# Side-chain chemistry at the interface of a minibinder and a ferredoxin-type domain

A surface that mixes exposed hydrophobic side chains, loop backbone and clustered negative charge asks several things of a binder at once: nonpolar cover, well-placed hydrogen bonds and complementary charge. Such a site is found on the target considered here, a 2Fe-2S ferredoxin-type domain-containing protein from Gammaproteobacteria, and the binder is a helical miniprotein of 69 residues. All structures and binding effects described below are computed, and none has been measured.

Target sequence: MSTENKRHLVSFFDPAFEPVSIEHGELLSEVLDAKNSPLLFGCRTGICGTCVIEVEGELPEPDEEEIELLEVYAPDNPKARLACQIELTDAIRVRPLNFD

Starting binder sequence: GSSSSDDDEAIEEFMRAVERMIDIVFKRQEVDDRIKRKVLRIIRRQAKKHGIEANEEIVRRVEAIFERR

The predicted pose of the binder on its target:
Amino acid sequence: MSTENKRHLVSFFDPAFEPVSIEHGELLSEVLDAKNSPLLFGCRTGICGTCVIEVEGELPEPDEEEIELLEVYAPDNPKARLACQIELTDAIRVRPLNFD
Amino acid sequence: GSSSSDDDEAIEEFMRAVERMIDIVFKRQEVDDRIKRKVLRIIRRQAKKHGIEANEEIVRRVEAIFERR
Repeated sequence: MSTENKRHLVSFFDPAFEPVSIEHGELLSEVLDAKNSPLLFGCRTGICGTCVIEVEGELPEPDEEEIELLEVYAPDNPKARLACQIELTDAIRVRPLNFD
Repeated sequence: GSSSSDDDEAIEEFMRAVERMIDIVFKRQEVDDRIKRKVLRIIRRQAKKHGIEANEEIVRRVEAIFERR
């Protein structure tokens, strides 16, 4: 009766952070936080500018709400995702987008 | 949150997110009327989804942020 989910590594471009092993299908926001990642979560307003990240690797398609936000935050970046919306399905490497 | 203290904190957190969003938008792309309207629509939708009243004061604050840019 046990079909255990595979686990995947989330690695970071920032070498200060070690990769984190997360179960397949798990939301990044349920495991990652400011202590174990360079990512910021916890946007209660629904405008997640602080959780806009760049992702290398395979992920499920974003929903319409995420697409709308990405069109204004990162219109020319096909790798941009909202970290708070990501369900992990494969190994990925991520970094926050710096908005200098 | 239905308490007035929680509402005030939620509103100010939302306004900080709006300011950051607009700042990012101006840094990432040229902002014309079409982009501004899209951003305003998103802000209003998200405010309503999270129970934040988009009253006249909040709308004025958002528009002032755009005008300072």

On the target, the site comprises a loop containing T45, I47 and C48, a helical stretch with E65, E68, E71, V72 and Y73, and the near-terminal F99. The binder's first helix runs across I47, Y73 and F99, while its second presents K38, R41, R45 and K49 to the glutamates. Each variant is compared with the reference, meaning the best design so far, initially the starting sequence.

## The contact faces of the first and second helices

In the F14A + I24K variant, the bond with the target is predicted to be far weaker than in the reference. The binder's F14 originally rests on target T45 and I47, and its I24 on target Y73 and F99. No reliable pose emerges for the variant, so any explanation is an inference: alanine removes most of one hydrophobic contact, while lysine brings charge to an aromatic patch.

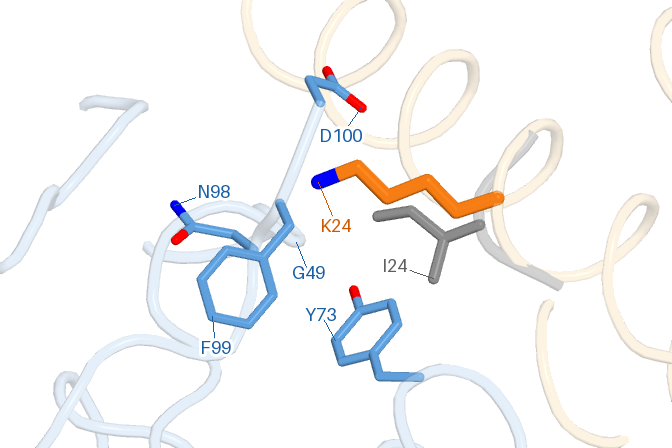
The I24K replacement near target Y73 and F99, with the old side chain in gray, the new one in orange and target residues in blue. These views use one predicted model apiece and draw its polar contacts as dashes; the text counts only contacts that most of the models share.

Assuming the binder acquires A17F + M21P, the complex is expected to be far less stable. Both original residues touch target I47, and M21 also reaches target Y73. The variant's placement is uncertain, but phenylalanine may crowd the space that alanine occupies, and proline, lacking a backbone NH, probably disrupts the first helix.

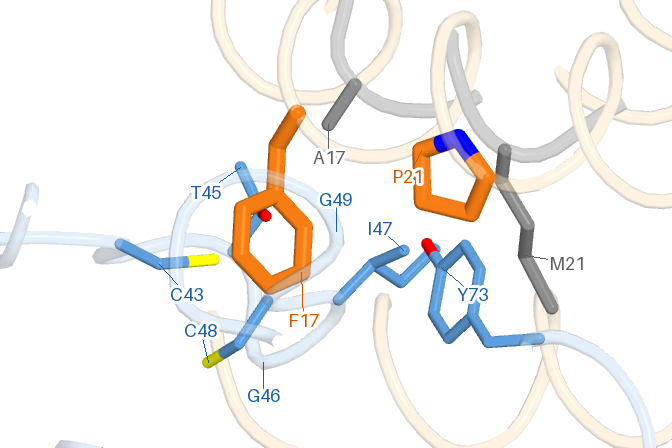
A17F + M21P laid onto the earlier design's pose, near target T45, I47, C48 and Y73.

For K27N + Q46M, predicted affinity goes down. In the reference, binder K27 hydrogen-bonds to the backbone of target F99, and binder Q46 lies against target G46 and I47 while hydrogen-bonding to E65. Asparagine may be too short for the first bond and methionine cannot reproduce the second, although no dependable pose is available to confirm either loss.

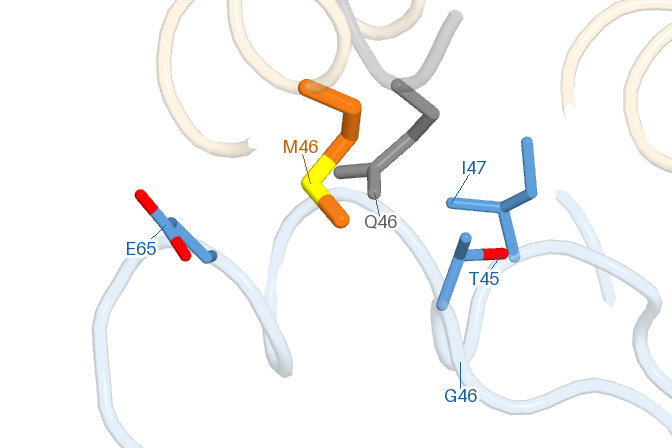
Q46M beside target T45, G46, I47 and E65.

The R28L + K38F variant is predicted to bind more weakly than the reference. The binder gives up R28, which leans on target F99, and K38, which touches target V72 and forms a salt bridge with E71. The new arrangement is unresolved, but removing positive charge opposite an acidic surface is a plausible cost.

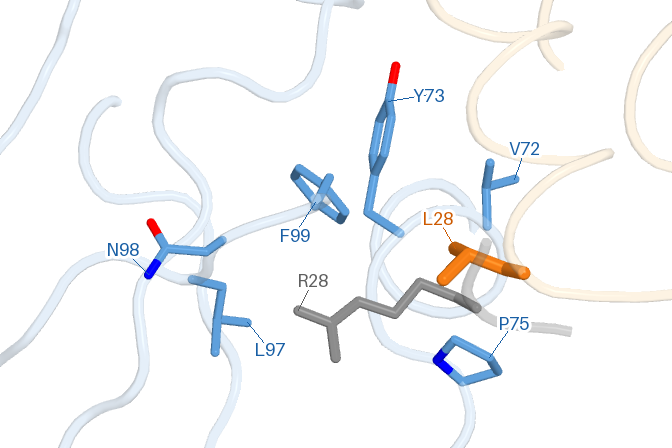
R28L near target Y73, P75 and F99.

With R20K + V25P, the modelled complex loses stability. Binder R20 originally contacts target T50, and binder V25 meets target V72. Again the binder cannot be placed with confidence. Lysine preserves the charge, so proline within the helix is the more obvious suspect, though the two effects are not separated.

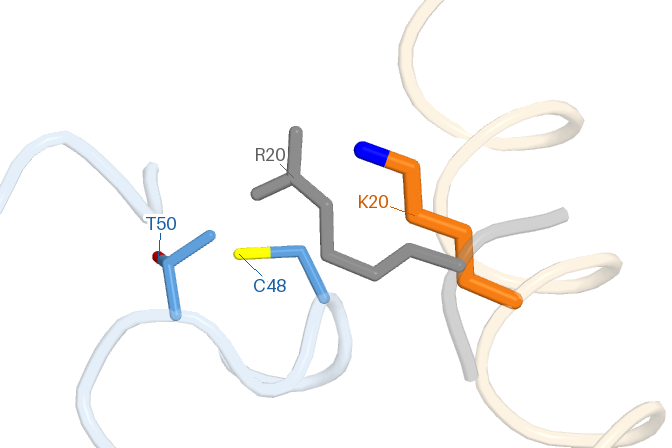
R20K beside target C48 and T50.

For F14Y + R28Q, predicted affinity rises, and this variant becomes the reference. Binder Y14 keeps the contacts with target T45 and I47, while Q28 lies against target Y73 as well as F99. Elsewhere, binder Q29 gains a hydrogen bond to the backbone of target E71, and K38 comes against target E68. The shorter, neutral glutamine may fit the aromatic patch more closely, but the hydroxyl added at position 14 could also contribute.

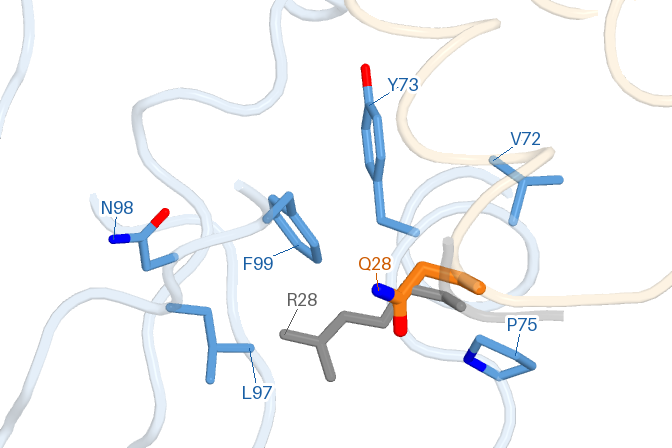
R28Q among target V72, Y73, P75 and F99.

In the K38P + Q46E variant, the computed bond with the target is far weaker, and the binder adopts a different pose. Binder position 38 loses its salt bridge with target E71, the proline lying instead by E65, E68 and L69. Position 46 moves from target I47 to T45. A distorted second helix and added negative charge near the target's glutamates could each account for the result.

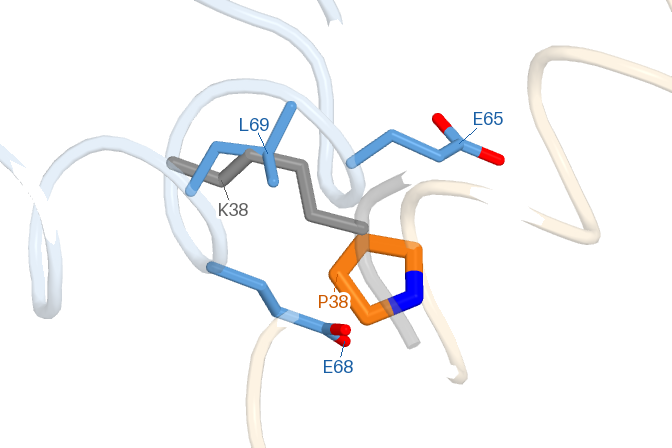
K38P near target E65, E68 and L69, with the old binder laid onto the new pose.

## The target's threonine-bearing loop and the binder's periphery

If the binder takes on D6A + Q46H, the complex is expected to be about as stable as before, and the reference stands. Binder position 6 has no lasting target contact in either form. H46 retains the contact with target I47 and adds hydrogen bonds to the side chain and backbone of T45, while binder R20 and I24 gain contacts with target T50 and G49. These gains may be offset as binder A17 leaves target T45 and I47 and Q29 loses its bond to target E71.

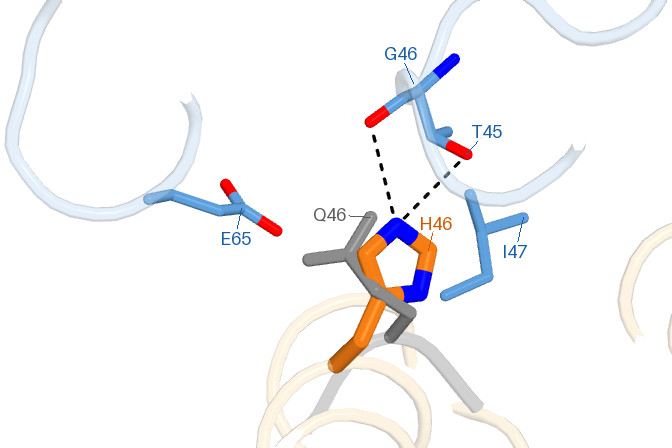
Q46H beside target T45, G46, I47 and E65.

For Y14R + I24V, predicted affinity falls sharply, and no trustworthy pose is found. Arginine substitutes a flexible, charged chain for the ring on target T45 and I47, and valine shortens the side chain facing target Y73 and F99. As with F14A + I24K, these positions change together, so their importance is suggested only jointly.

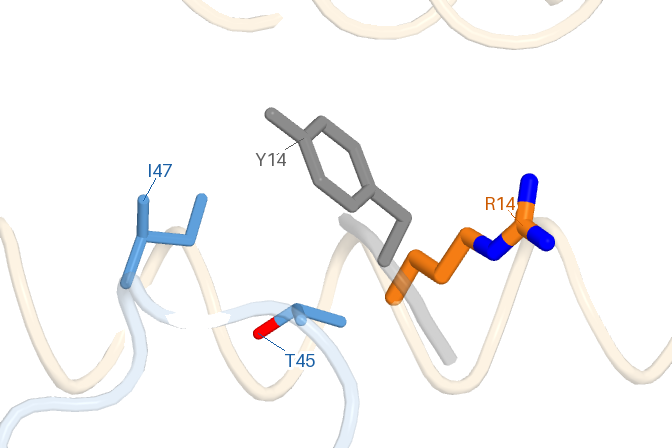
Y14R near target T45 and I47, with the variant laid onto the earlier design's pose.

The S2P + K36R variant is predicted to bind more strongly and becomes the new reference. Neither binder position touches the target consistently, before or after replacement. The contacts do not explain the gain.

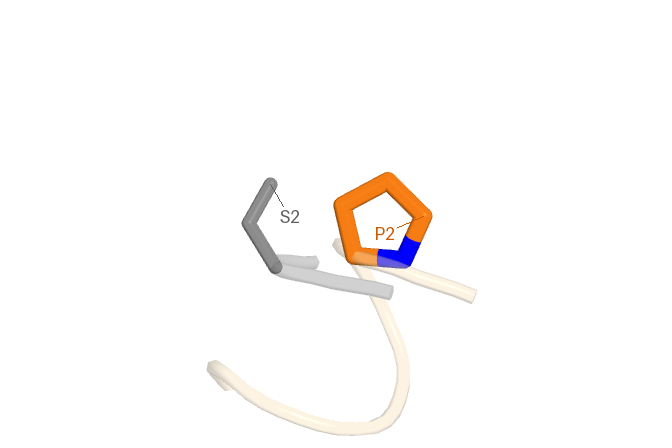
S2P, with the old binder laid onto the new pose and no target residue close enough to be drawn.

Given Y14W + R20K, the modelled complex becomes far less stable. Binder W14 keeps target I47 but loses T45, and A17 loses both, while Q29 gives up its bond to target E71. There are gains too: K20 rests on target C48 and T50 where arginine only grazed C48, and binder K27 and K49 add contacts with target F99 and E65. The larger indole may hold this part of the helix away from the loop, although lysine cannot be cleared of a role.

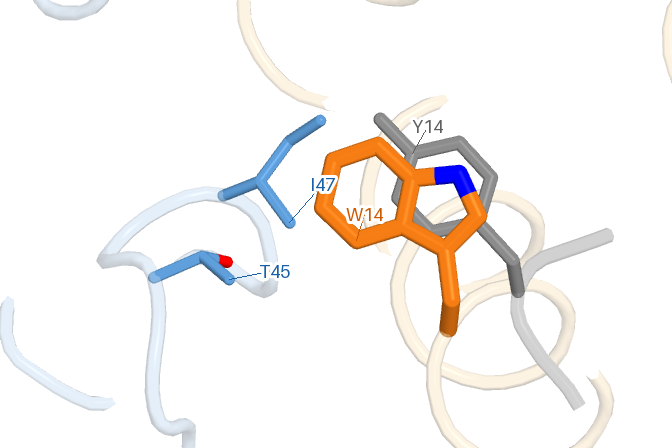
Y14W beside target T45 and I47.

For Y14F + A17D, predicted affinity is essentially level, so neither replacement is kept. Binder F14 covers target T45 and I47 as tyrosine does. D17 preserves alanine's contacts with the same residues, reaches target C48 and hydrogen-bonds to T45. That bond may repay the cost of partly burying a carboxylate, or mask a loss at position 14.

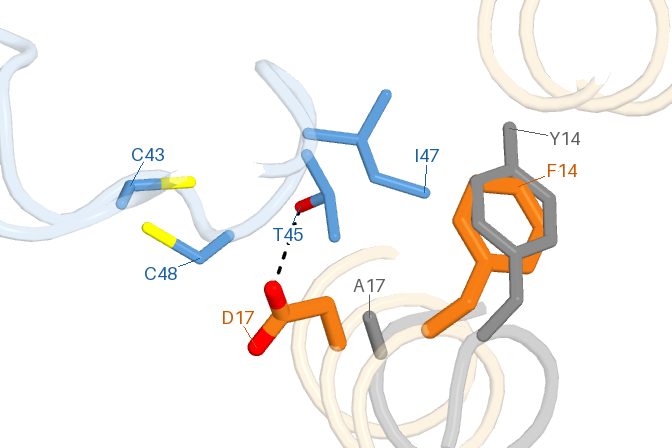
Y14F + A17D near target C43, T45, I47 and C48.

In the Q28Y + H50S variant, the predicted bond with the target is weaker than in the reference. Binder Y28 touches target F99 just as glutamine does, and M21 gains target V72. Binder H50, however, lies against target T45 and hydrogen-bonds to the backbone of R44 and T45, whereas serine only brushes T45. The loss of this hold on the loop is the likelier cause.

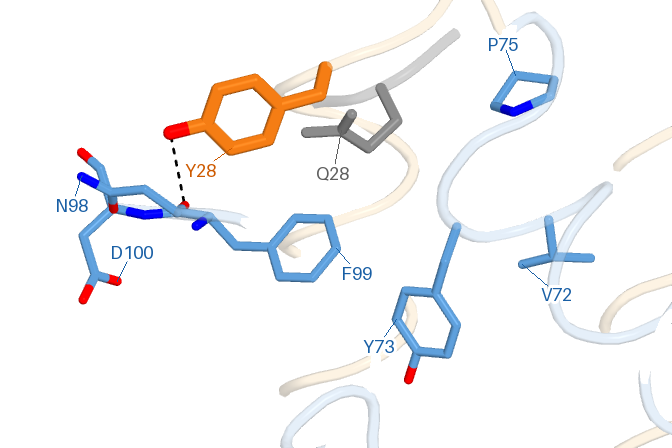
Q28Y near target Y73, P75 and F99.

Should the binder acquire Y14F + Q46H, the complex is expected to be less stable. Binder H46 touches target T45 and I47 without the hydrogen bonds seen earlier, and F14 retains only a glancing contact with I47. Binder A17 leaves both residues, and H50 loses its bond to target R44. New contacts from binder R20, I24 and K27 apparently do not compensate. Since each replacement also occurs in a variant with little predicted change, their effects seem to depend on context.

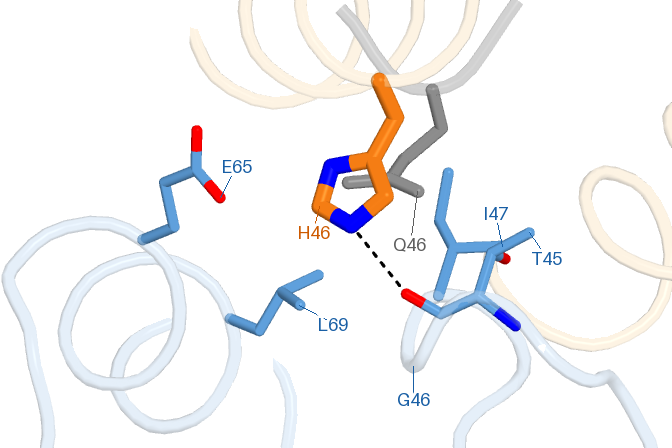
Q46H near target T45, I47, E65 and L69.

For Y14F + Q46F, predicted affinity is also down. Binder F46 extends from target I47 to T45 and L69, yet F14 again scarcely reaches I47, and A17 and H50 suffer the same losses. The shared pattern suggests that a ring at position 46 combined with phenylalanine at 14 seats poorly on the loop.

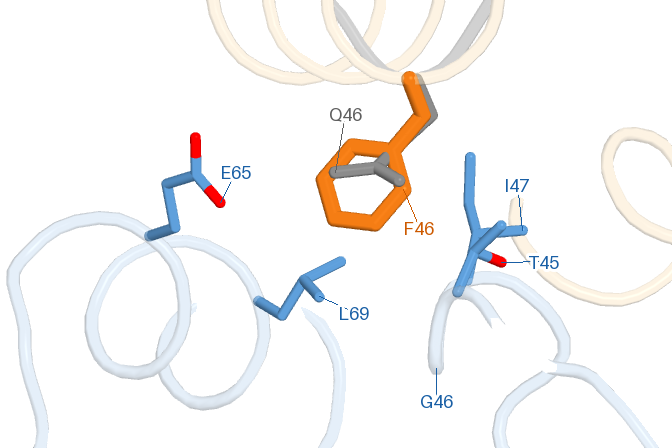
Q46F near target T45, I47, E65 and L69.

## The binder's connecting loop and the margins of the site

The Q29N + Q46H variant is predicted to bind more strongly, and it becomes the reference. Binder N29 keeps the hydrogen bond to the backbone of target V72 but gives up E71 and P75. H46 hydrogen-bonds to the side chain and backbone of target T45 while still touching I47. Binder R20, I24 and K27 settle against target C48, G49 and F99, respectively, as Y14 leaves T45 and A17 leaves T45 and I47. Because histidine brings no predicted gain with its earlier partners, the shorter loop residue may help this arrangement form.

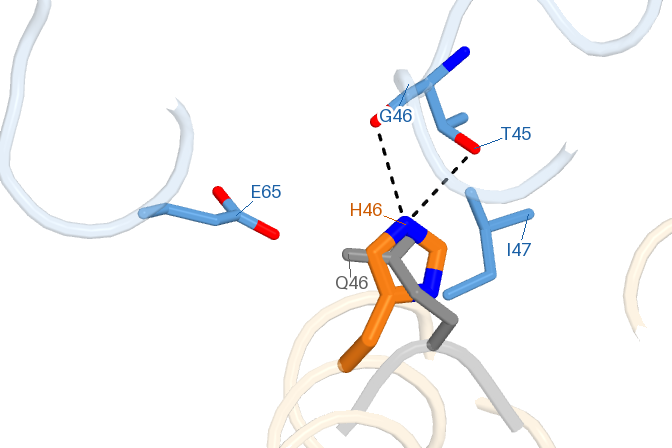
Q46H next to target T45, G46, I47 and E65.

With N29Q + V59I, the modelled complex is less stable. Binder Q29 makes the same bond to the backbone of target V72 as asparagine, and position 59, in the third helix, stays clear of the target. The contacts offer no explanation, though the longer glutamine may be costlier to hold in place.

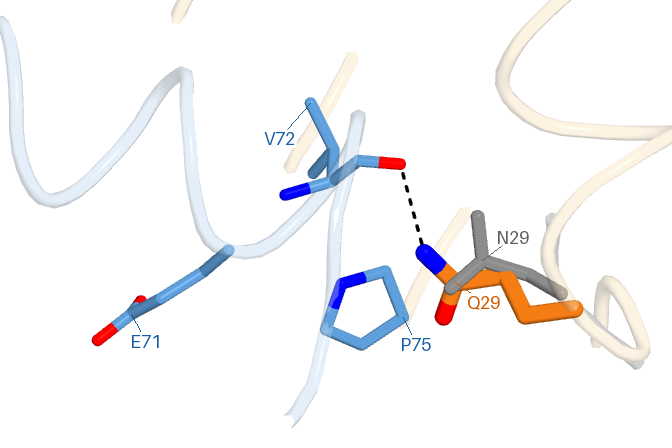
N29Q beside target E71, V72 and P75.

For R20M + K27F, predicted affinity declines. Binder M20 adds target T50 to its contact with C48, and F27 still lies against target F99 but cannot form lysine's hydrogen bond to its backbone. That loss, together with the removal of positive charge, probably outweighs the added nonpolar contact.

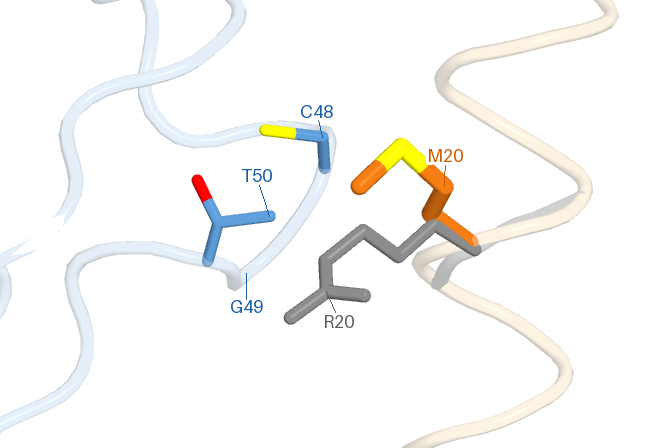
R20M beside target C48, G49 and T50.

In the R34E + V59I variant, the bond with the target is predicted to be about as strong as in the reference, which is retained. Neither binder position makes a steady target contact. The apparent tolerance of V59I points to N29Q as the cause of the earlier decline, unless R34E compensates here.

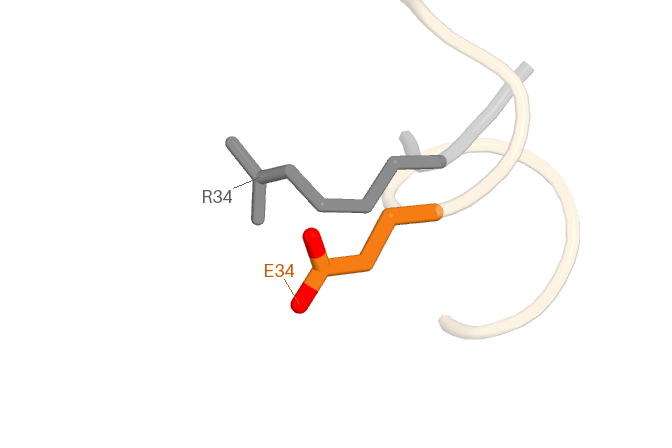
R34E, with no target residue close enough to be drawn.

## What the target asks of a binder

The best design overall carries S2P + F14Y + R28Q + Q29N + K36R + Q46H. Its interface is modelled with confidence, and its predicted binding is far stronger than that of the starting sequence.

Final binder sequence: GPSSSDDDEAIEEYMRAVERMIDIVFKQNEVDDRIRRKVLRIIRRHAKKHGIEANEEIVRRVEAIFERR

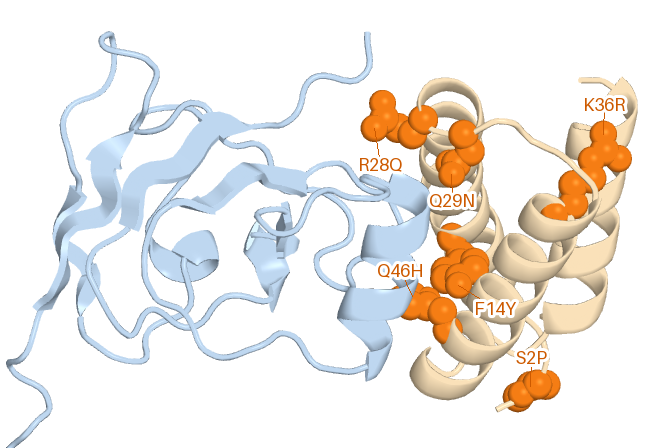
The whole final complex, with the target in pale blue, the binder in pale orange and side chains that differ from the start as orange spheres.

Because replacements come in pairs, preferences at individual positions remain inferences. Along the first helix, the predictions favor a moderately sized aromatic, preferably tyrosine, at binder position 14 against target I47, a small residue at 17, and hydrophobic M21, I24 and V25 across target I47, V72, Y73 and F99.

Around this core, they favor polar side chains that reach the target's backbone: in the final model, binder K27 bonds to target F99, Q28 to Y73 and N29 to V72. Histidine at binder position 46 suits target T45 when accompanied by N29 and Y14, with H50 alongside. Binder K38, R45 and K49 pair with target E71, E68 and E65, and I42 rests on target E68 and L69, although only K38 among these is varied.

The predictions disfavor variants that put proline within the contacting helices, alanine, arginine or tryptophan at position 14, a charged or shorter residue at 24, or glutamate at 46. They also argue against trading the binder's lysines at 27 and 38 for nonpolar side chains that cannot supply their hydrogen bond or charge.